Interviewer: What surface of the target does this nanobody cover?

Designer: A patch of strands and loops on restriction endonuclease subunit S from Mycoplasmopsis felis, where aromatic side chains lie among asparagines and charged residues. Every structure and binding outcome here is computed, and none has been measured.

Interviewer: Here are the sequences, numbered straight along each chain, with no antibody numbering scheme.

Target: MKKVLVPRVRFKGFDEVWEQDNIGEVFELTRGEVLSQRKIRNKKMGEYIYPVFSSQTLNNGLLGFYNNFLFKNSITWTTDGANAGTVLYRDGLFYATNVCGVMLQKTSIKPSSYFAHEINVKVKRHVIKAGNPKLMINVLREVLINFSKNKLLSFPVKEKNKRFRP

Starting nanobody: DVQLQASGGGSVQAGGSLRLSCVASQNILNIQNMGWYRQVPGSQRERVALINSRITDYAGSVEGRFTISRDNAKNSIYLQMNNLKPEDSAVYYCRAIKNGDYWGQGTQVTVSS

Where do they meet?

Designer: In the binder's CDR1, Gln32 and Asn33 hydrogen-bond to target Asn68. In CDR2, Leu50, Arg54 and Ile55 cover target Phe69 and Phe71 between them, while Thr56 and Asp57 hold target Lys72. In CDR3, Arg95 pairs with target Glu47, and Ile97 rests on target Asn68. This is our initial working design.

Interviewer: Does Asn52Tyr, in CDR2, improve or worsen predicted binding?

Designer: It worsens it. Asn52 only grazes target Phe69 and Leu70, and tyrosine packs against both. But binder Asn33 and Arg54 lose their packing on the target phenylalanines, and Thr56 loses its backbone hydrogen bond to target Lys72. The ring seems to displace its neighbours.

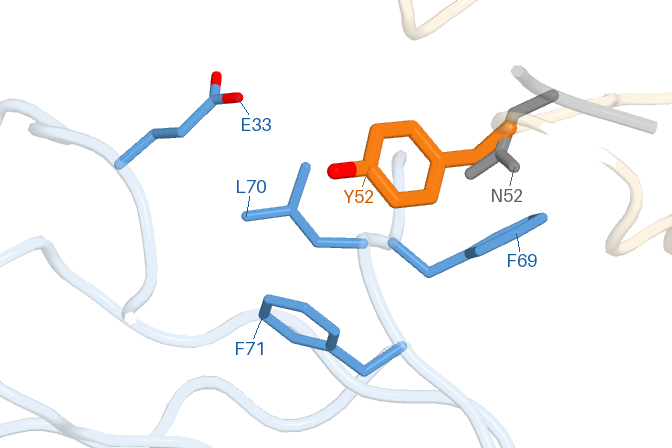
Asn52Tyr beside target Phe69, Leu70 and Phe71, with the old side chain gray, the new one orange and target residues blue. In every panel, a dashed line is a polar contact in that particular model; some don't hold up in repeat predictions, and the text doesn't count them.

Interviewer: Is the Asn33Leu design an improvement?

Designer: No, it's a predicted step backward. Asn33 hydrogen-bonds to target Asn68 and the backbone of Phe69. Leucine still touches the Phe69 ring, but its side chain can make neither bond. Binder Asn52 picks up the bond to Phe69, apparently without making up the loss.

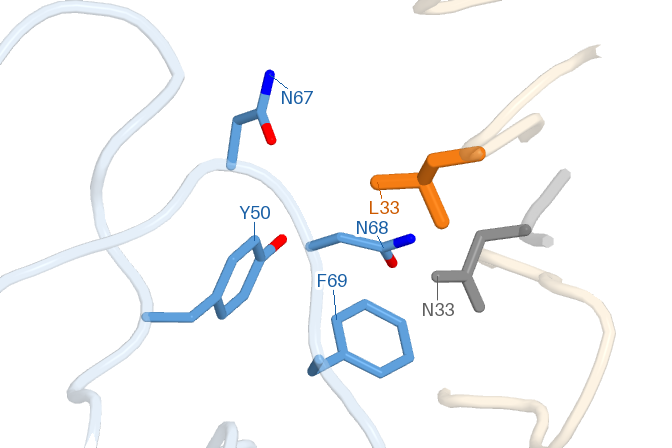
Asn33Leu with target Asn67, Asn68 and Phe69.

Interviewer: Is Asp57Asn expected to bind tighter or looser?

Designer: Looser. Asparagine is about the same size and still lies against target Lys72 and Leu93, but it cannot form aspartate's salt bridge with the lysine. That points to the charge as the useful feature.

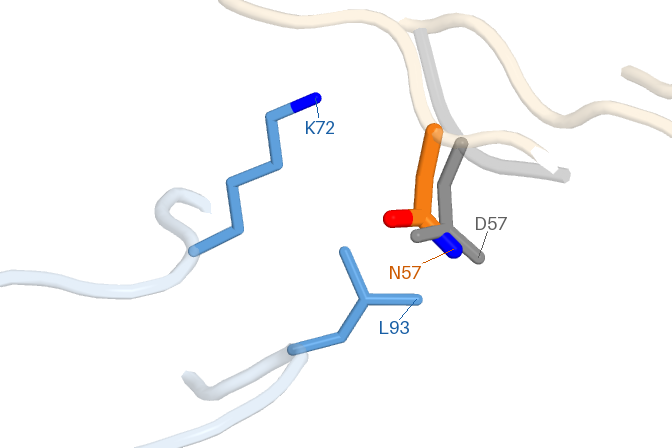
Asp57Asn next to target Lys72 and Leu93.

Interviewer: What's your estimate for Asp57Gly: does it strengthen, weaken or preserve binding?

Designer: It weakens it greatly, by this estimate. The binder has no reliable placement, so there are no new contacts to read. Glycine removes both the charge and the side chain that touches target Lys72 and Leu93, and may loosen the backbone too.

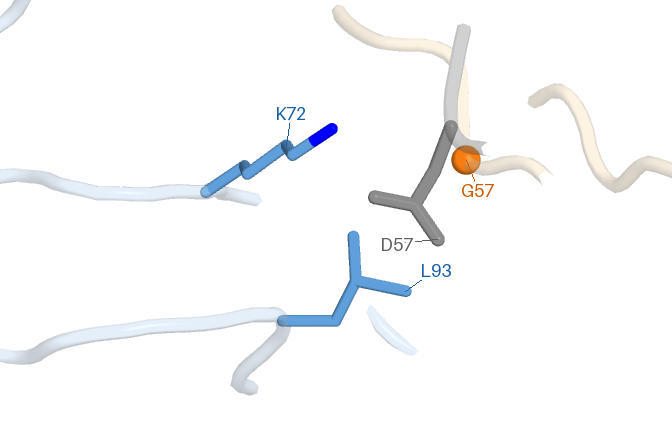
Asp57Gly with target Lys72 and Leu93.

Interviewer: Can you tell me whether Asn52Leu helps or hurts?

Designer: It hurts predicted binding badly, and again no trustworthy pose emerges. Asparagine's faint contact with target Phe69 and Leu70 doesn't explain so large a loss. Since tyrosine also fails to match it, I infer that this position prefers a small polar group.

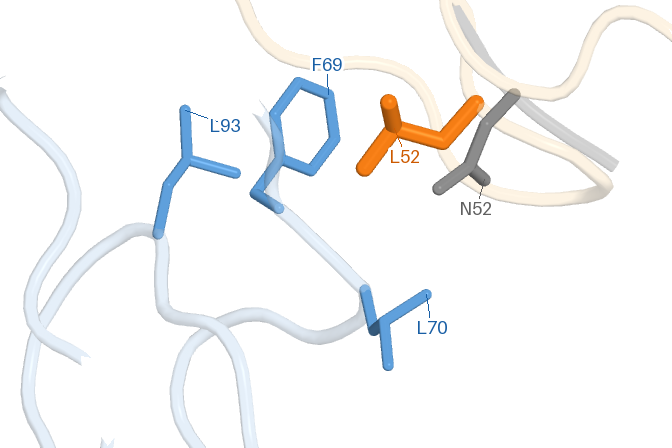
Asn52Leu laid onto the working design's pose, near target Phe69, Leu70 and Leu93.

Interviewer: Does Asn33Leu/Ile55Val improve on the working design?

Designer: No, it's predicted to bind less well. Valine keeps isoleucine's contacts with target Phe69, Phe71 and Lys72, while Leu33 packs on target Asn68 and Phe69 without the old hydrogen bonds. Asn33Leu is a setback alone, so it could account for this, leaving valine's effect uncertain.

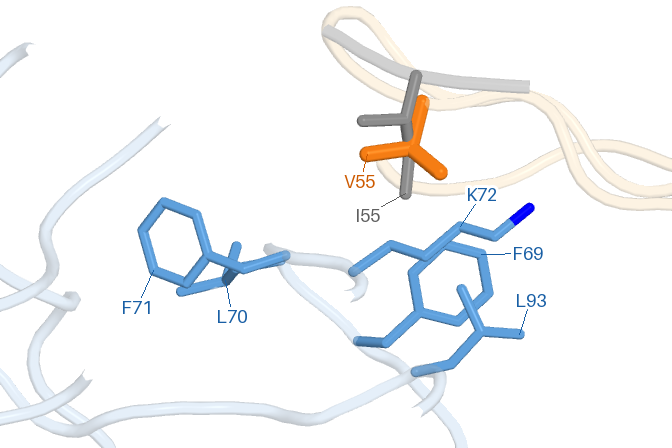
Ile55Val among target Phe69, Phe71 and Lys72.

Interviewer: Moving to CDR3, is Arg95His a tighter or a looser binder?

Designer: Neither; predicted affinity is about the same. Arginine's salt bridge with target Glu47 goes, histidine finds no lasting contact, and binder Asp101 ends up near that like-charged glutamate. This salt bridge appears more dispensable than the one at Asp57.

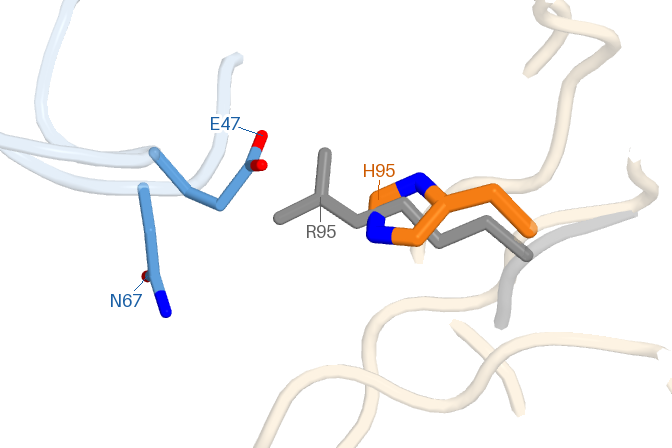
Arg95His near target Glu47 and Asn67.

Interviewer: Would Leu50Val strengthen, weaken or preserve binding?

Designer: Preserve it, by this estimate. The shorter hydrophobic side chain still reaches target Phe69, and binder Asn52 now leans on that ring too. Either size seems adequate. The working design is still the starting sequence.

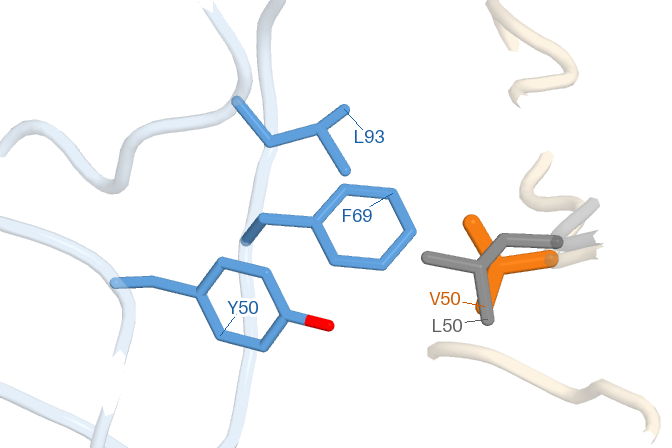
Leu50Val with target Tyr50, Phe69 and Leu93.

Interviewer: Does Ile97Val improve or worsen things?

Designer: It improves predicted binding, and joins the working design. Valine touches target Asn68 as isoleucine does, so the difference lies around it. Binder Arg95 and Asp101 gain hydrogen bonds to target Asn67, and Asn52 packs on target Phe69, although Asn33 loses its bond to the Phe69 backbone. Removing one carbon may let CDR3 settle closer.

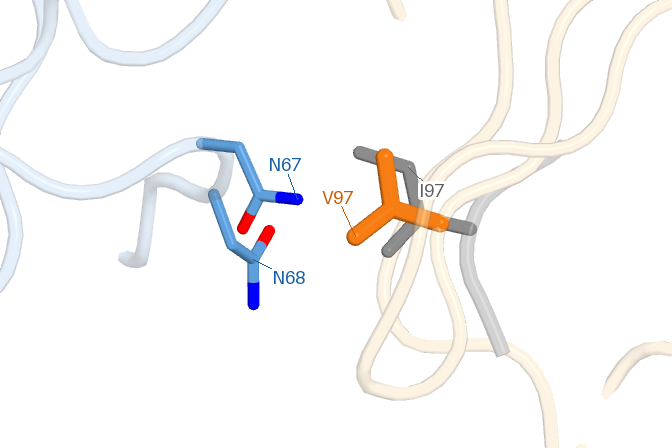
Ile97Val beside target Asn67 and Asn68.

Interviewer: Is Arg54Tyr/Asp101Gln a step forward from there?

Designer: No, it's a large step backward in the prediction. In the working design, Arg54 pairs with target Glu28 and touches Phe71 and Leu104. Tyrosine instead hydrogen-bonds to target Glu33 and lies against Leu70 and Phe71. Gln101 bonds to target Glu47 in place of Asn67, and binder Arg95 also lets go of Asn67. Those losses may matter, but the two replacements can't be judged separately.

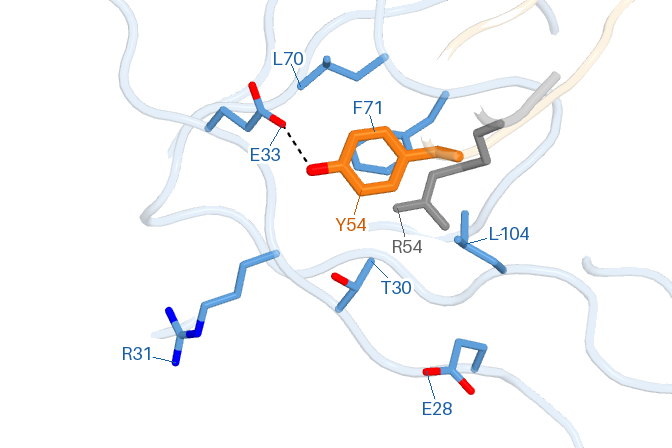
Arg54Tyr with target Glu28, Glu33, Leu70, Phe71 and Leu104.

Interviewer: Does Gln32Asn/Asp101Ser come out tighter or looser?

Designer: Tighter, as modelled, and both replacements are carried forward. Gln32 by now only rests on target Asn68, whereas the shorter Asn32 adds a hydrogen bond to target Asn67 and a backbone bond to Asn68. Binder Asn33 and Asn52 gain bonds to the same loop, and Arg54 pairs with target Glu33. Ser101 gives up aspartate's bond to Asn67, but removes a negative charge beside target Glu47. Either replacement, or both, could be responsible.

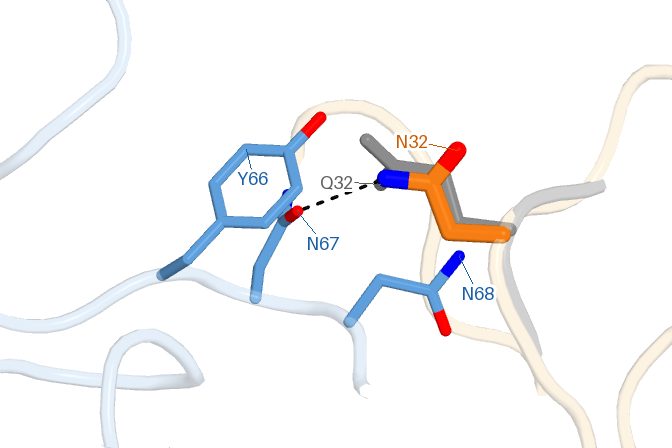
Gln32Asn near target Tyr66, Asn67 and Asn68, with the earlier binder laid onto the new pose.

Interviewer: What do you expect Arg54His to do to binding?

Designer: Preserve it, roughly. Histidine loses the salt bridge with target Glu33 but stays against Leu70, which binder Ile55 now touches as well. That charge pair looks optional. With no clear gain, Arg54 stays.

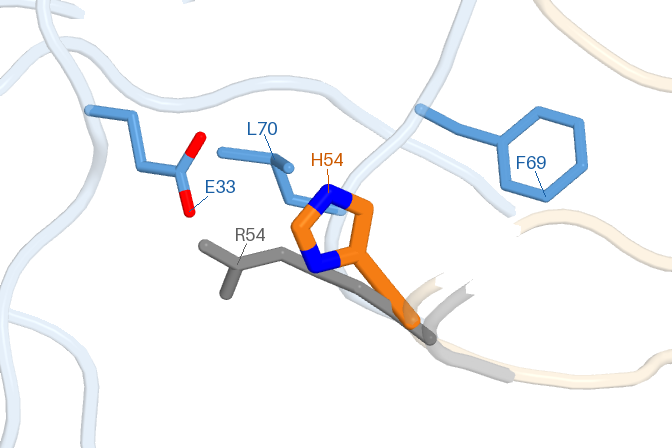
Arg54His with target Glu33, Phe69 and Leu70.

Interviewer: Can you tell me whether Arg95Gly improves or worsens binding to the target?

Designer: Neither; it looks neutral in the prediction. At this stage Arg95 hardly reaches target Glu47, so glycine has little contact to lose. Elsewhere, binder Arg47 gains a hydrogen bond to target Tyr50. The working design is unchanged.

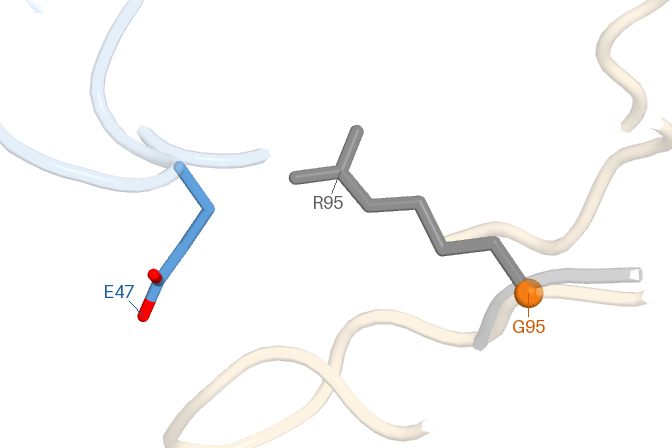
Arg95Gly near target Glu47.

Interviewer: Is the Ile55Tyr design an improvement?

Designer: No, predicted binding is far worse. Isoleucine sits against target Phe69, Phe71 and Lys72. Tyrosine trades Phe69 for Leu70, and the binder shifts. Fresh packing appears elsewhere, but binder Asn32 loses its hold on target Asn67 and Asn68. The ring is probably too bulky to fit while CDR1 stays in place.

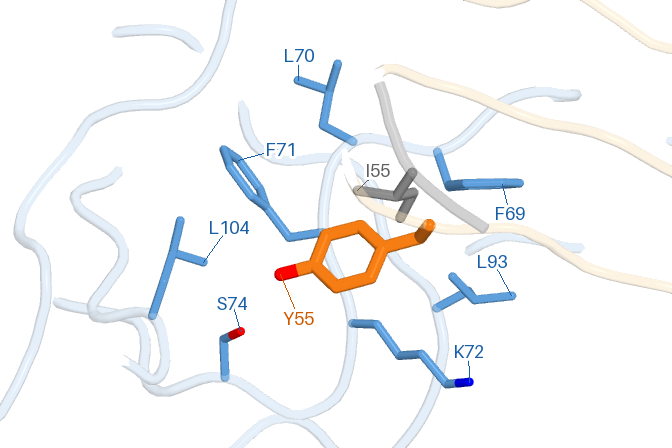
Ile55Tyr among target Phe69, Leu70, Phe71 and Lys72.

Interviewer: And Ile55Leu: tighter or looser?

Designer: Tighter, by the prediction, so it enters the working design. Leucine keeps both target phenylalanines and drops the contact with Lys72. Binder Asp57 also stops packing on that lysine, though their salt bridge survives. The contacts don't explain the gain; perhaps leucine's branching, farther from the backbone, fits the rings better.

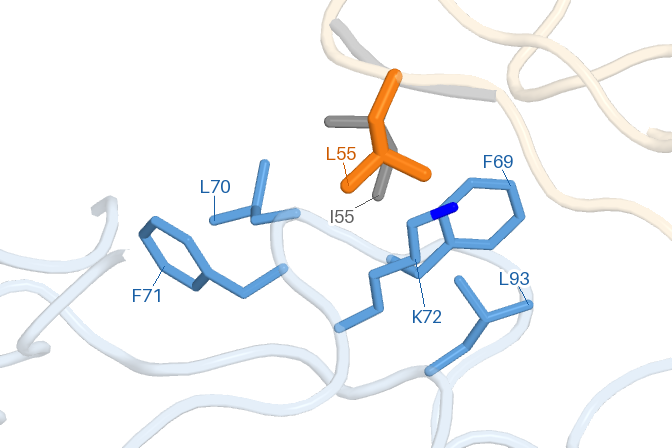
Ile55Leu beside target Phe69, Phe71 and Lys72.

Interviewer: Would the reversion Val97Ile strengthen, weaken or preserve binding?

Designer: Preserve it, by this estimate. Both side chains lie against target Glu47 and Asn67. Valine's earlier advantage seems to depend on its surroundings, which have since changed. Val97 stays.

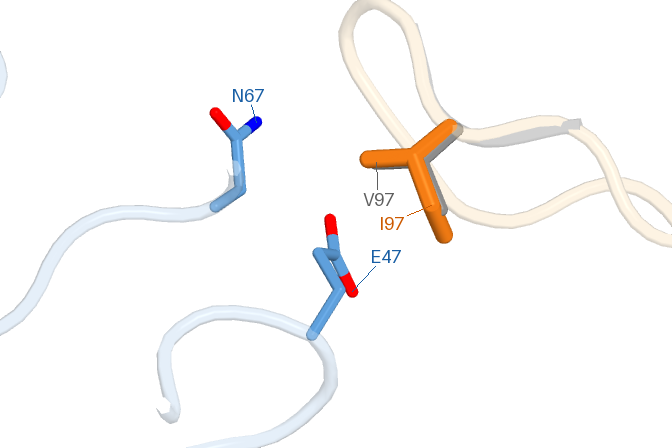
Val97Ile with target Glu47 and Asn67.

Interviewer: Does Arg54Tyr/Asn99Thr improve or worsen predicted binding?

Designer: It worsens it sharply. Tyrosine turns the salt bridge with target Glu33 into a hydrogen bond and adds packing on Phe71. In CDR3, Asn99 only brushes the target, as does threonine. Binder Thr56 loses its backbone bond to target Lys72, and Val97 leaves target Glu47. Both designs containing Tyr54 fare badly, which makes it suspect, but it never appears alone.

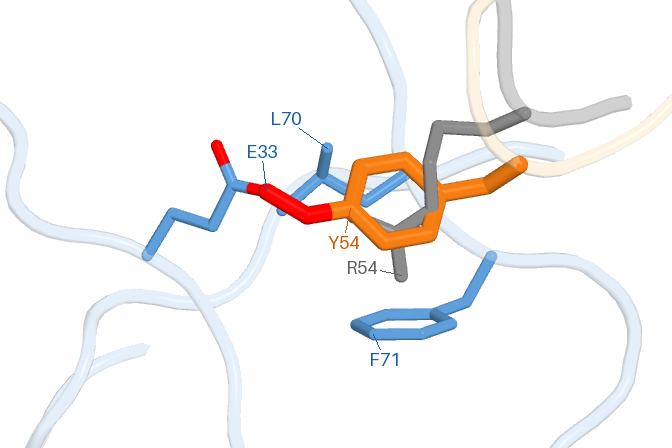
Arg54Tyr with target Glu33, Leu70 and Phe71.

Interviewer: Which design is best overall?

Designer: The one carrying Gln32Asn/Ile55Leu/Ile97Val/Asp101Ser. It is predicted to bind far better than the starting nanobody, with a confidently modelled interface.

Final nanobody: DVQLQASGGGSVQAGGSLRLSCVASQNILNINNMGWYRQVPGSQRERVALINSRLTDYAGSVEGRFTISRDNAKNSIYLQMNNLKPEDSAVYYCRAVKNGSYWGQGTQVTVSS

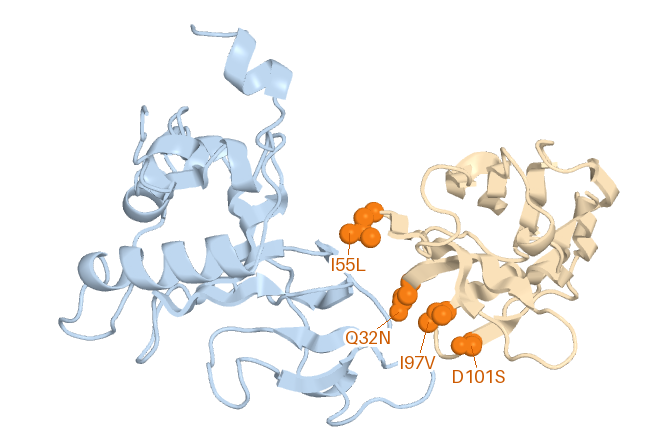
The whole final complex, with the target pale blue, the binder pale orange and side chains that differ from the start as orange spheres.

Interviewer: So what does this target want from a binder?

Designer: The predictions favor a close fit along target Asn67 to Lys72. At the polar end, binder asparagines at 32, 33 and 52 hydrogen-bond to target Asn67, Asn68 and the Phe69 backbone, helped by the backbone of binder Lys98. Target Phe69 and Phe71 suit modest aliphatic side chains: leucine at binder position 55, and leucine or valine at 50. Target Lys72 takes a backbone bond from binder Thr56 and wants a negative charge at 57.

Valine or isoleucine serves at binder position 97, and the salt bridges from 54 and 95 appear dispensable. The predictions argue against leucine at 33 or 52, tyrosine at 52 or 55, and removing the charge at 57, with a more tentative warning about tyrosine at 54. Extra packing seems a poor trade when it disturbs the hydrogen bonds at either end of this stretch.